# Substitutions in a nanobody against bacteriocin-protection protein

The target, bacteriocin-protection protein: MILFPDAAAWRDWLADHHGTDTEVWVVLAKKGTTEPTSLTYEQALEEALCYGWIDGLTRRRDAGTYLQRYTPRRPRSAWSARNVARVARLREQGRMQPAGLAAAERRCAPRPAPGETR

The starting nanobody, numbered sequentially along its chain: QWQLVESGGGLVQAGGSLRLSCTASGFTVSDFQMGWYRQTAGNEREWVAFIIGRSYKSYADSVKGRFTISRDNAKNTVYLQMNSLKPEDTAVYYCAAFPNTVDGDIHWGQGTPVTVSS

Here is the predicted structure of the unmutated complex.
């Protein structure tokens, strides 16, 4: 579990760790919370998508915050229509990083079907 | 039962240095994410720096390159080395401990005042 005070701190962590870490539980602010963190769900997800990471499970924490698991996207994972739209917008804004662009392209390249399996 | 005690605050001239200390009792600082916040009169607390594990450190933009957070686990103490101080660094500085687990309370110190004169 890590408390990032804001989106910039979360982005800095992703820049340093997106290629080496396999998960992190992030403290997110509920509506109206600015202390000890102002990092919202939308902000956290947008930064994660820039580096090819995705949100997962949630857990309770306290009245002002909750926890959300972030992991690297698996190759060829299914993407929600919302996340496809988010990535398109992030790309137009110039915010996507090489790892995020690679993850977005892998979702569009179906696995070659082996003739003997699946 | 558990406490955080800040020390090292005071009056210093612009361009000067101070080292703040935060000593924990009742818990082990290495089990927590440790951070520094500061507050000026009439404003919300502002994040300054945090340290996770042995070596991951993050800083607010306003203090990058001037402030260094560190941890001495043998002394159960966290430091904030503040160099090249400016009048806008004048605030009450608070040490905080955020648990590394999903359950647990945030521990706050009482604060140590820092005044930077021009």
């Amino acid at each position: 579990m890590i408390l990032f005070p804001d989106a910039a701190a979360w982005r800095d962590w992703l820049a340093d760790h997106h290629g080496t870490d396999t998960e992190v539980w992030v403290v997110l602010a509920k509506k109206g919370t600015t202390e000890p963190t102002s990092l919202t769900y939308e902000q956290a997800l947008e930064e994660a998508l820039c580096y090819g990471w995705i949100d997962g499970l949630t857990r309770r924490r306290d009245a002002g915050t909750y926890l959300q698991r972030y992991t690297p996207r698996r190759p060829r994972s299914a993407w929600s229509a919302r996340n496809v739209a988010r990535v398109a917008r992030l790309r137009e804004q110039g915010r996507m990083q090489p790892a995020g662009l690679a993850a977005a392209e892998r979702r569009c390249a179906p696995r070659p079907a082996p003739g003997e399996t699946r | 039962q558990w406490q955080l005690v800040e020390s090292g605050g005071g009056l210093v001239q612009a361009g000067g240095s101070l080292r703040l200390s935060c000593t924990a009792s009742g818990f082990t600082v290495s089990d927590f994410q440790m951070g520094w916040y500061r507050q000026t009169a009439g404003n919300e607390r502002e994040w300054v720096a945090f340290i996770i594990g042995r070596s991951y450190k993050s800083y607010a933009d306003s203090v990058k390159g001037r402030f260094t957070i560190s941890r001495d686990n043998a002394k159960n103490t966290v430091y904030l080395q503040m160099n090249s101080l400016k009048p806008e660094d004048t605030a009450v500085y608070y040490c905080a401990a955020f648990p590394n687990t999903v359950d647990g309370d945030i521990h706050w110190g009482q604060g140590t005042p820092v005044t930077v004169s021009s």

Every structure and outcome here reflects a computed view of the interface rather than a laboratory measurement.

## Q33W+F50M

The first mutant carried Q33W+F50M, and the predicted outcome was a large decline in binding from the starting design, which served as the reference. There, binder Q33 in CDR1 hydrogen-bonded to the backbone of target L3 and lay against that residue, while binder F50 in CDR2 covered target F4 and P5. The mutant could not be placed reliably. Losing the amide or the flat phenyl ring could each have been responsible, and neither substitution was kept.

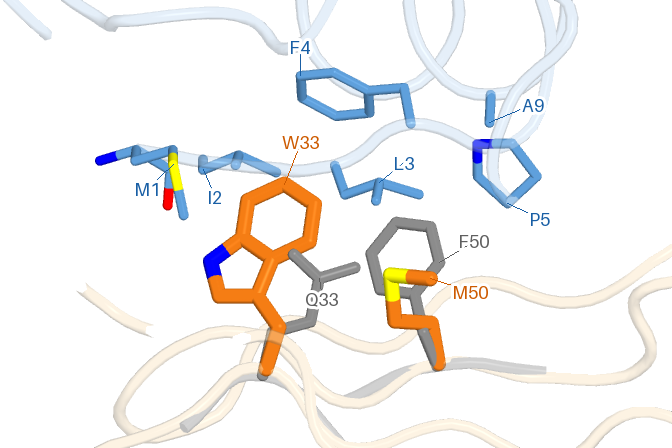
Q33W+F50M laid onto the reference pose near target I2, L3, F4 and P5, with old side chains gray, new ones orange and target residues blue. These views use one predicted model apiece and draw its polar contacts as dashes; the text follows the consensus of the predictions, so the two can differ.

## Y56I+F98M

Introduced into the binder, Y56I+F98M gave a severely compromised predicted affinity. Binder Y56 in CDR2 had rested on W13 and H17 of a target helix and hydrogen-bonded to the W13 backbone, and binder F98 in CDR3 had touched target L3. The mutant had no dependable binding mode, so the costs of removing the two aromatic rings could not be separated.

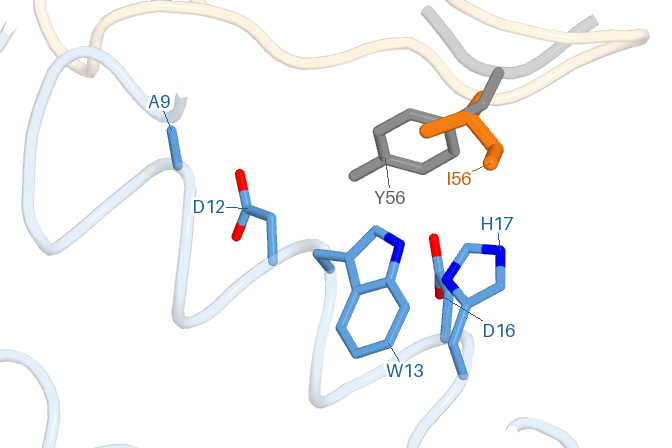
Y56I beside target D12, W13, D16 and H17.

## F98H+I106T

With F98H+I106T, modelled binding suffered. In the reference, these CDR3 residues made nonpolar contacts, F98 with target L3 and I106 with target P36. The mutant's placement was uncertain, but histidine and threonine are more polar than the residues they replaced and plausibly made poorer partners for leucine and proline.

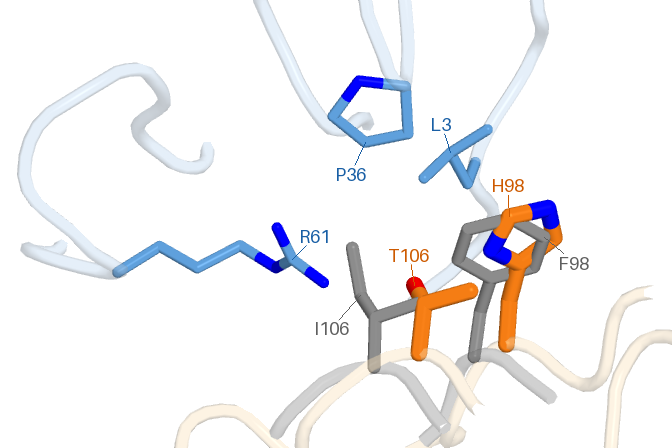
F98H+I106T near target L3, P36 and R61.

## Y56R

Applied alone, Y56R was predicted to be highly detrimental to binding. Target D12 and D16 lay nearby and might have welcomed a positive charge, yet no convincing complex emerged. A flexible arginine probably could not replace the tyrosine's fit against target W13 and H17 or its hydrogen bond to the helix backbone.

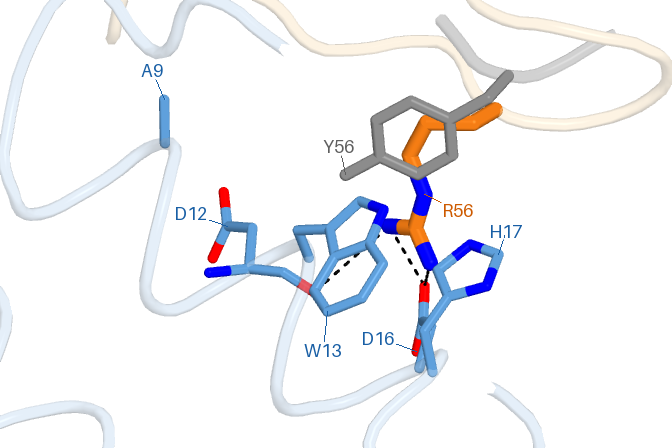
Y56R beside target D12, W13, D16 and H17.

## Y56K

Per the model, Y56K probably impaired recognition of the target severely. Lysine likewise removed the ring and hydroxyl that had engaged target W13, and it left the binder without a well-defined position. Positive charge was apparently no substitute for those contacts.

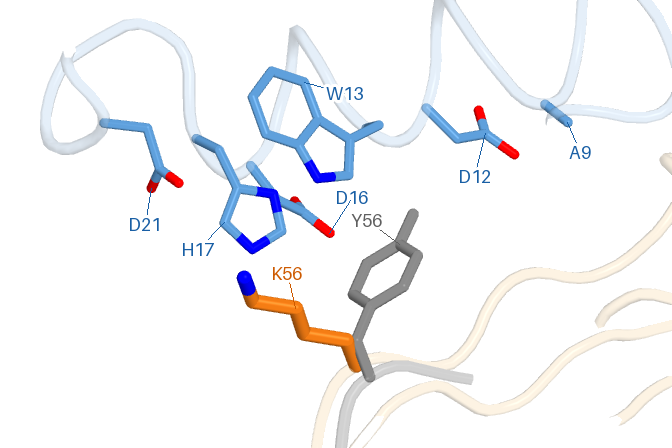
Y56K near target D12, W13, D16, H17 and D21.

## Q33L+F98L

The binder next received Q33L+F98L, and the computed result was a steep decline in binding. Both original residues had contacted target L3. Leucines might seem good company for it, but a leucine side chain cannot reproduce the hydrogen bond from binder Q33 and offers less surface than binder F98. That reading remained an inference, because the mutant's geometry was unresolved.

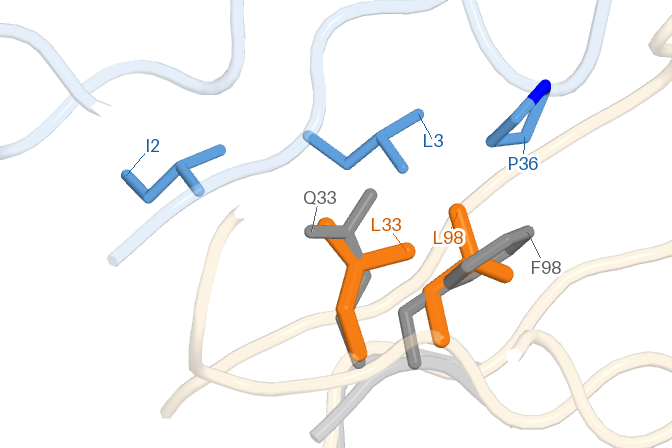
Q33L+F98L laid onto the reference pose near target I2, L3 and P36.

## F50L+V102Y

Once introduced, F50L+V102Y compromised the predicted affinity. Binder F50 had lain over target F4 and P5, and binder V102 in CDR3 against L67 on a target strand. Leucine may have covered its patch less well than phenylalanine, although without a trustworthy complex the tyrosine could not be cleared of blame.

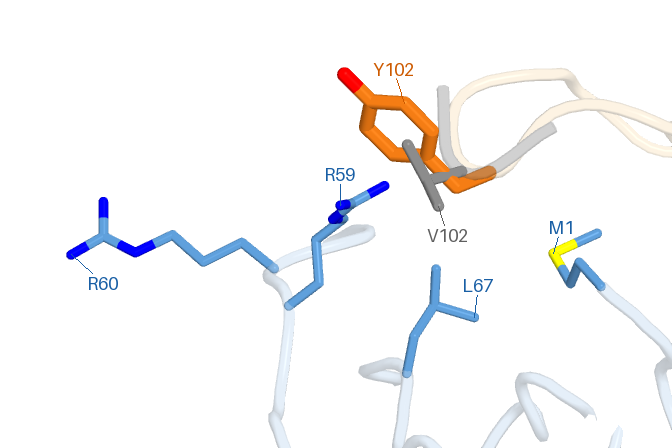
V102Y near target M1, R59, R60 and L67.

## Y56T+V102W

With Y56T+V102W, predicted binding was essentially unaffected. Binder T56 only grazed target H17, having lost the tyrosine's hold on target W13, and binder I52 lost contact with target I2. Meanwhile binder W102 spread across target W25, R59 and L67, and the backbone of binder G104 gained a hydrogen bond to target R61. Gains in CDR3 may therefore have offset losses in CDR2. The starting design remained the reference.

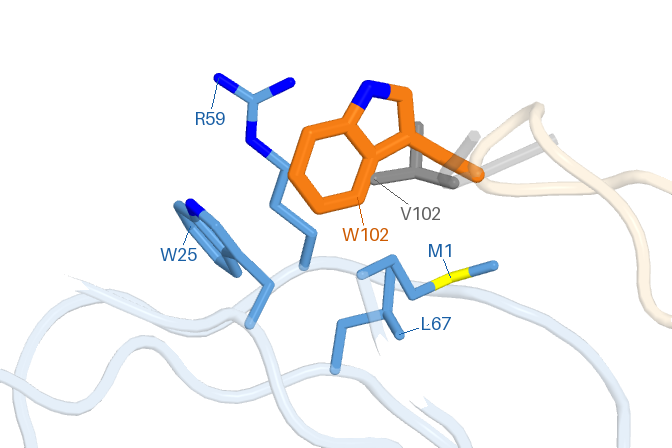
V102W beside target M1, W25, R59 and L67.

## Q33I+Y56F

In this binder, Q33I+Y56F was predicted to be very damaging to binding. Both substitutions preserved nonpolar bulk while deleting a group that had hydrogen-bonded to the target backbone, the amide at target L3 and the hydroxyl at target W13. No reliable arrangement was found, which suggested that at least one of those groups mattered.

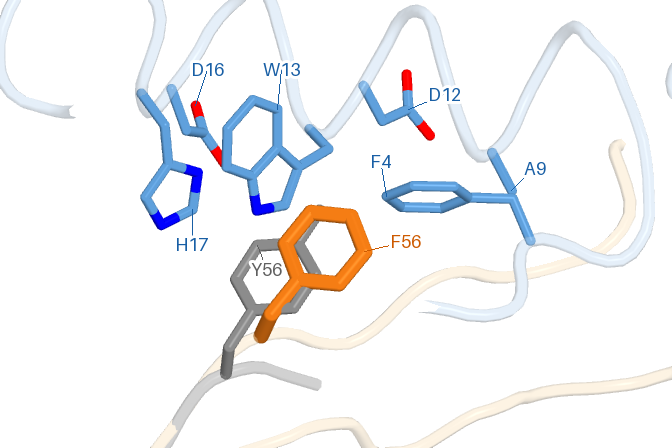
Y56F near target A9, W13, D16 and H17.

## Q33L+F50W

By the model's account, Q33L+F50W probably weakened recognition greatly. The mutant did not settle into a credible complex. Leucine again removed the hydrogen bond to target L3, and tryptophan may have been too large for the space binder F50 had occupied against target F4 and P5.

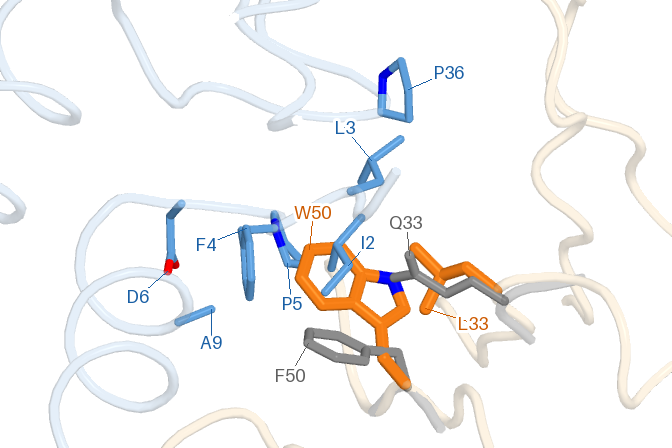
Q33L+F50W laid onto the reference pose near target L3, F4, P5 and D6.

## Y56K+F98W

Another mutant carried Y56K+F98W, and the predicted outcome was a large drop in binding. Its position on the target was ill-defined. Y56K had already been very costly alone, so the result said little about whether tryptophan could replace binder F98 against target L3.

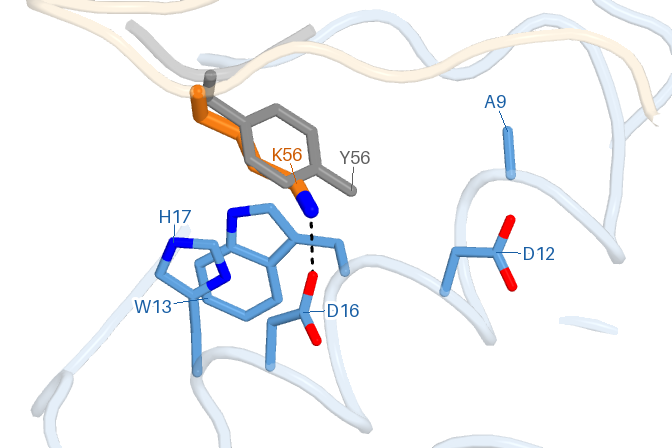
Y56K beside target A9, D12, W13, D16 and H17.

## V102P

Introduced on its own, V102P improved the predicted affinity. Proline sat against target L67 just as valine had, so the contacts did not explain the gain. Its ring restricts the backbone and may have steadied CDR3 in a suitable conformation. This mutant became the reference.

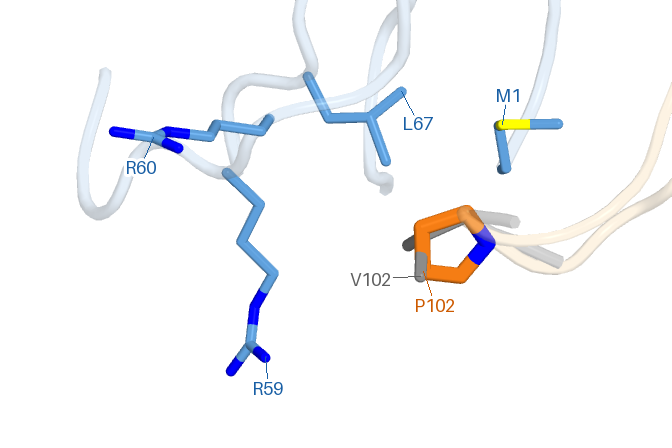
V102P near target M1, R59, R60 and L67.

## Q33F+I52Y

With Q33F+I52Y, computed binding suffered badly against the new reference. Binder Q33 and I52 had met the adjacent target residues L3 and I2. The mutant could not be positioned with confidence. The larger aromatic side chains may have crowded this N-terminal segment, and phenylalanine could not supply the glutamine's hydrogen bond.

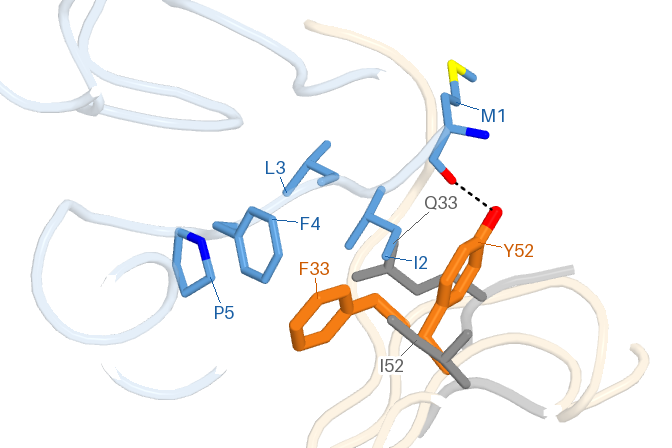
Q33F+I52Y along target M1 through P5.

## Q33S+N100V

Applied to the reference, Q33S+N100V was predicted to be strongly detrimental to binding, and it yielded no clear docking geometry. Binder N100 in CDR3 had only brushed target M1, so suspicion fell more naturally on binder position 33. Serine is polar but was perhaps too short to reach the backbone of target L3, although the paired substitutions left that unproven.

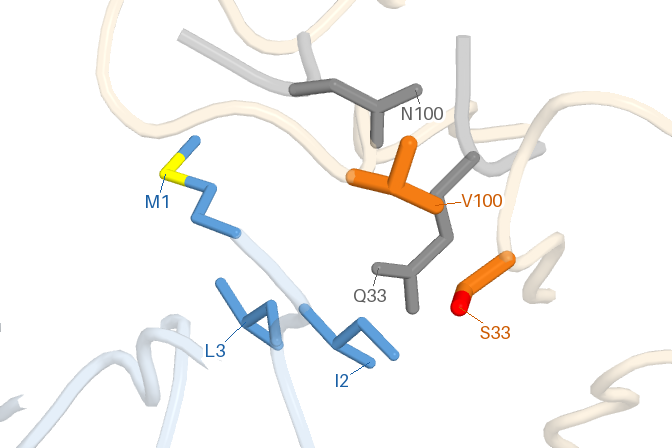
Q33S+N100V beside target M1, I2 and L3.

## N100L+I106L

Per the model, N100L+I106L probably enhanced recognition by a large margin. Locally little changed, as binder L100 still skimmed target M1 and binder L106 still lay on target P36. The gains appeared nearby, where binder F50 reached target I2 and binder F98 reached target M1 and V27. The leucines may have let the hydrophobic center of the interface seat more closely, though neither could be credited alone. Both joined V102P in the reference.

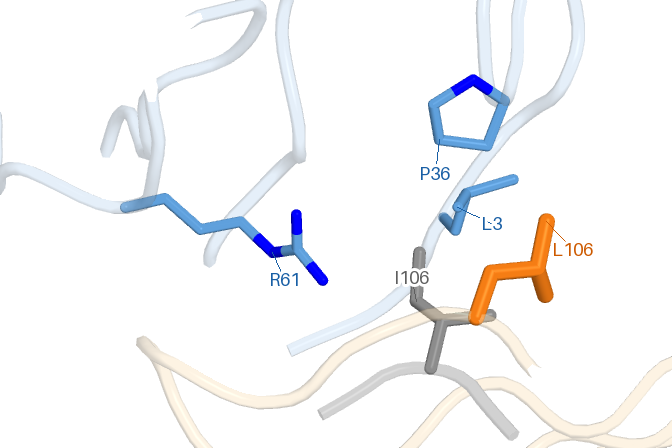
I106L near target L3, P36 and R61.

## S55G+D105T

The reference then received S55G+D105T, and the predicted outcome was an improvement in binding. Binder position 55 in CDR2 made no persistent target contact as serine or glycine. Binder D105 in CDR3 had made none either, whereas T105 lightly touched target R61. The backbone of binder P102 gained a hydrogen bond to that arginine, and binder L106 extended to target L3.

In exchange, binder P102 left target L67. Target E35 also lost its salt bridge with binder R45 and its contact with binder W108, and now lay near the like-charged binder E44. A small repositioning that favored target R61 and L3 may have outweighed these costs. Both substitutions were carried forward.

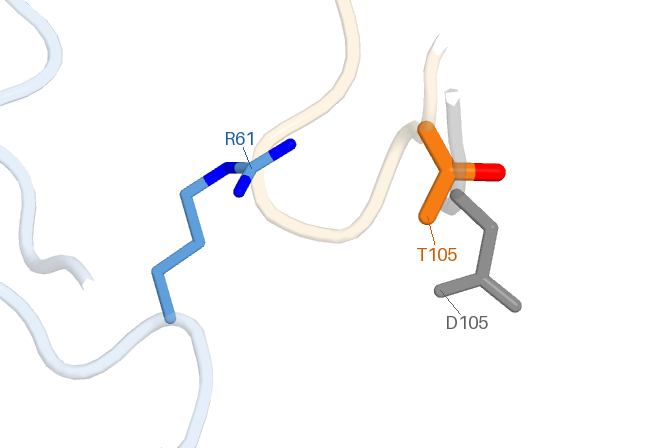
D105T beside target R61.

## Y56F+L106I

Introduced into that reference, Y56F+L106I sharply reduced the predicted affinity. Binder F56 kept the tyrosine's contacts with target W13, D16 and H17 but lacked the hydrogen bond to the W13 backbone. Binder I106 held target P36 and released target L3, while binder F98 lost target M1 and R61. Binder P102 regained target L67, and binder D61 no longer sat close to the like-charged target D12, but these changes evidently did not compensate. Both the missing hydroxyl and the looser CDR3 packing could have contributed.

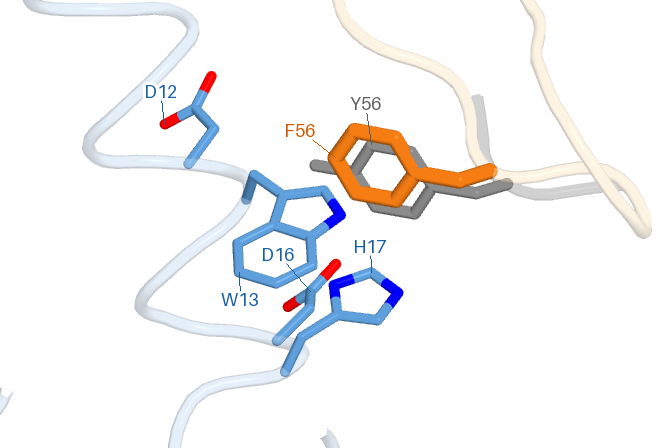
Y56F beside target D12, W13, D16 and H17.

## L100Y+P102T

With L100Y+P102T, modelled binding suffered greatly. Binder Y100 made fuller contact with target M1 than leucine had, and binder T102 lay against target L67. However, the backbone hydrogen bond from binder position 102 to target R61 disappeared, as did the contacts of binder Y56 with target D16 and binder L106 with target L3. Removing proline may have relaxed a useful loop conformation, though the tyrosine could also have shifted it. Neither substitution was kept.

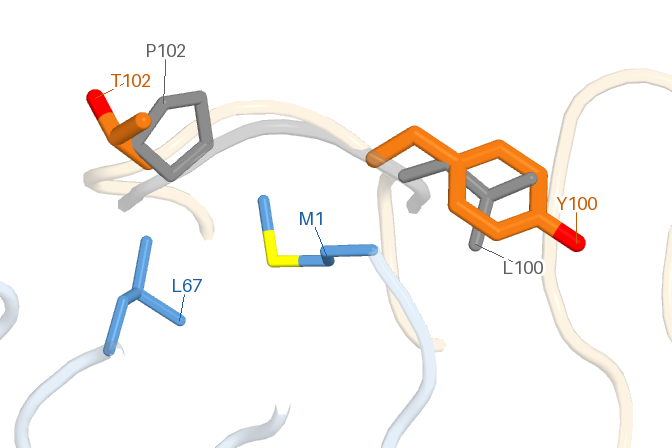
L100Y+P102T near target M1 and L67.

## S55G+N100L+V102P+D105T+I106L

The best design overall combined S55G+N100L+V102P+D105T+I106L. Its interface was confidently modelled, and it was predicted to bind far better than the starting nanobody.

Its sequence: QWQLVESGGGLVQAGGSLRLSCTASGFTVSDFQMGWYRQTAGNEREWVAFIIGRGYKSYADSVKGRFTISRDNAKNTVYLQMNSLKPEDTAVYYCAAFPLTPDGTLHWGQGTPVTVSS

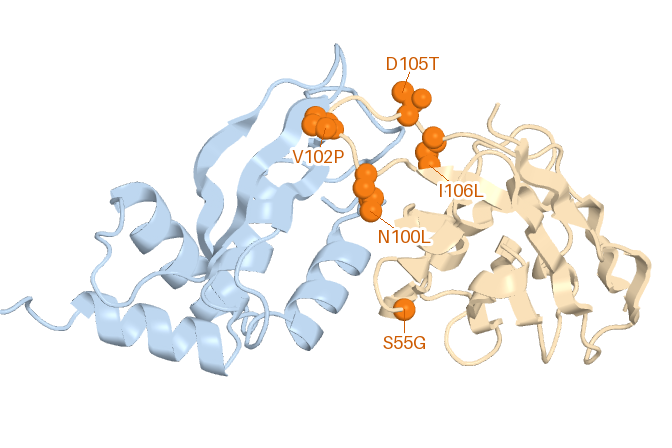
The whole final complex, with the target pale blue, the binder pale orange and the side chains that differ from the start as orange spheres.

The predictions favored a binder that surrounded the target's N-terminal segment with nonpolar side chains while hydrogen-bonding to its backbone. That meant glutamine at binder position 33 facing target L3, phenylalanines at binder positions 50 and 98, and isoleucine at 52 against target I2. Along the target helix, they favored tyrosine at binder position 56, with its ring and hydroxyl both engaged. From the framework, binder W47 covered target P5 and A9, and binder K64 formed a salt bridge with target D12.

The room for predicted improvement lay mostly in the binder's CDR3. Proline at 102 was the only substitution shown to help alone. Leucines at 100 and 106 helped as a pair, as did threonine at 105 with glycine at 55 in CDR2. In the resulting loop, binder L106 bridged target L3 and P36, and the backbones of binder P102 and G104 held target R61.

The predictions argued against replacing binder Q33, F50 or F98, since every such mutant fared worse, although each carried a second substitution. They also disfavored a positive charge at binder position 56, where loss of the tyrosine was tolerated only when threonine came with tryptophan at 102. Extra contact with target M1 or L67 was not favored when hydrogen bonds and packing around target L3 were lost along with it.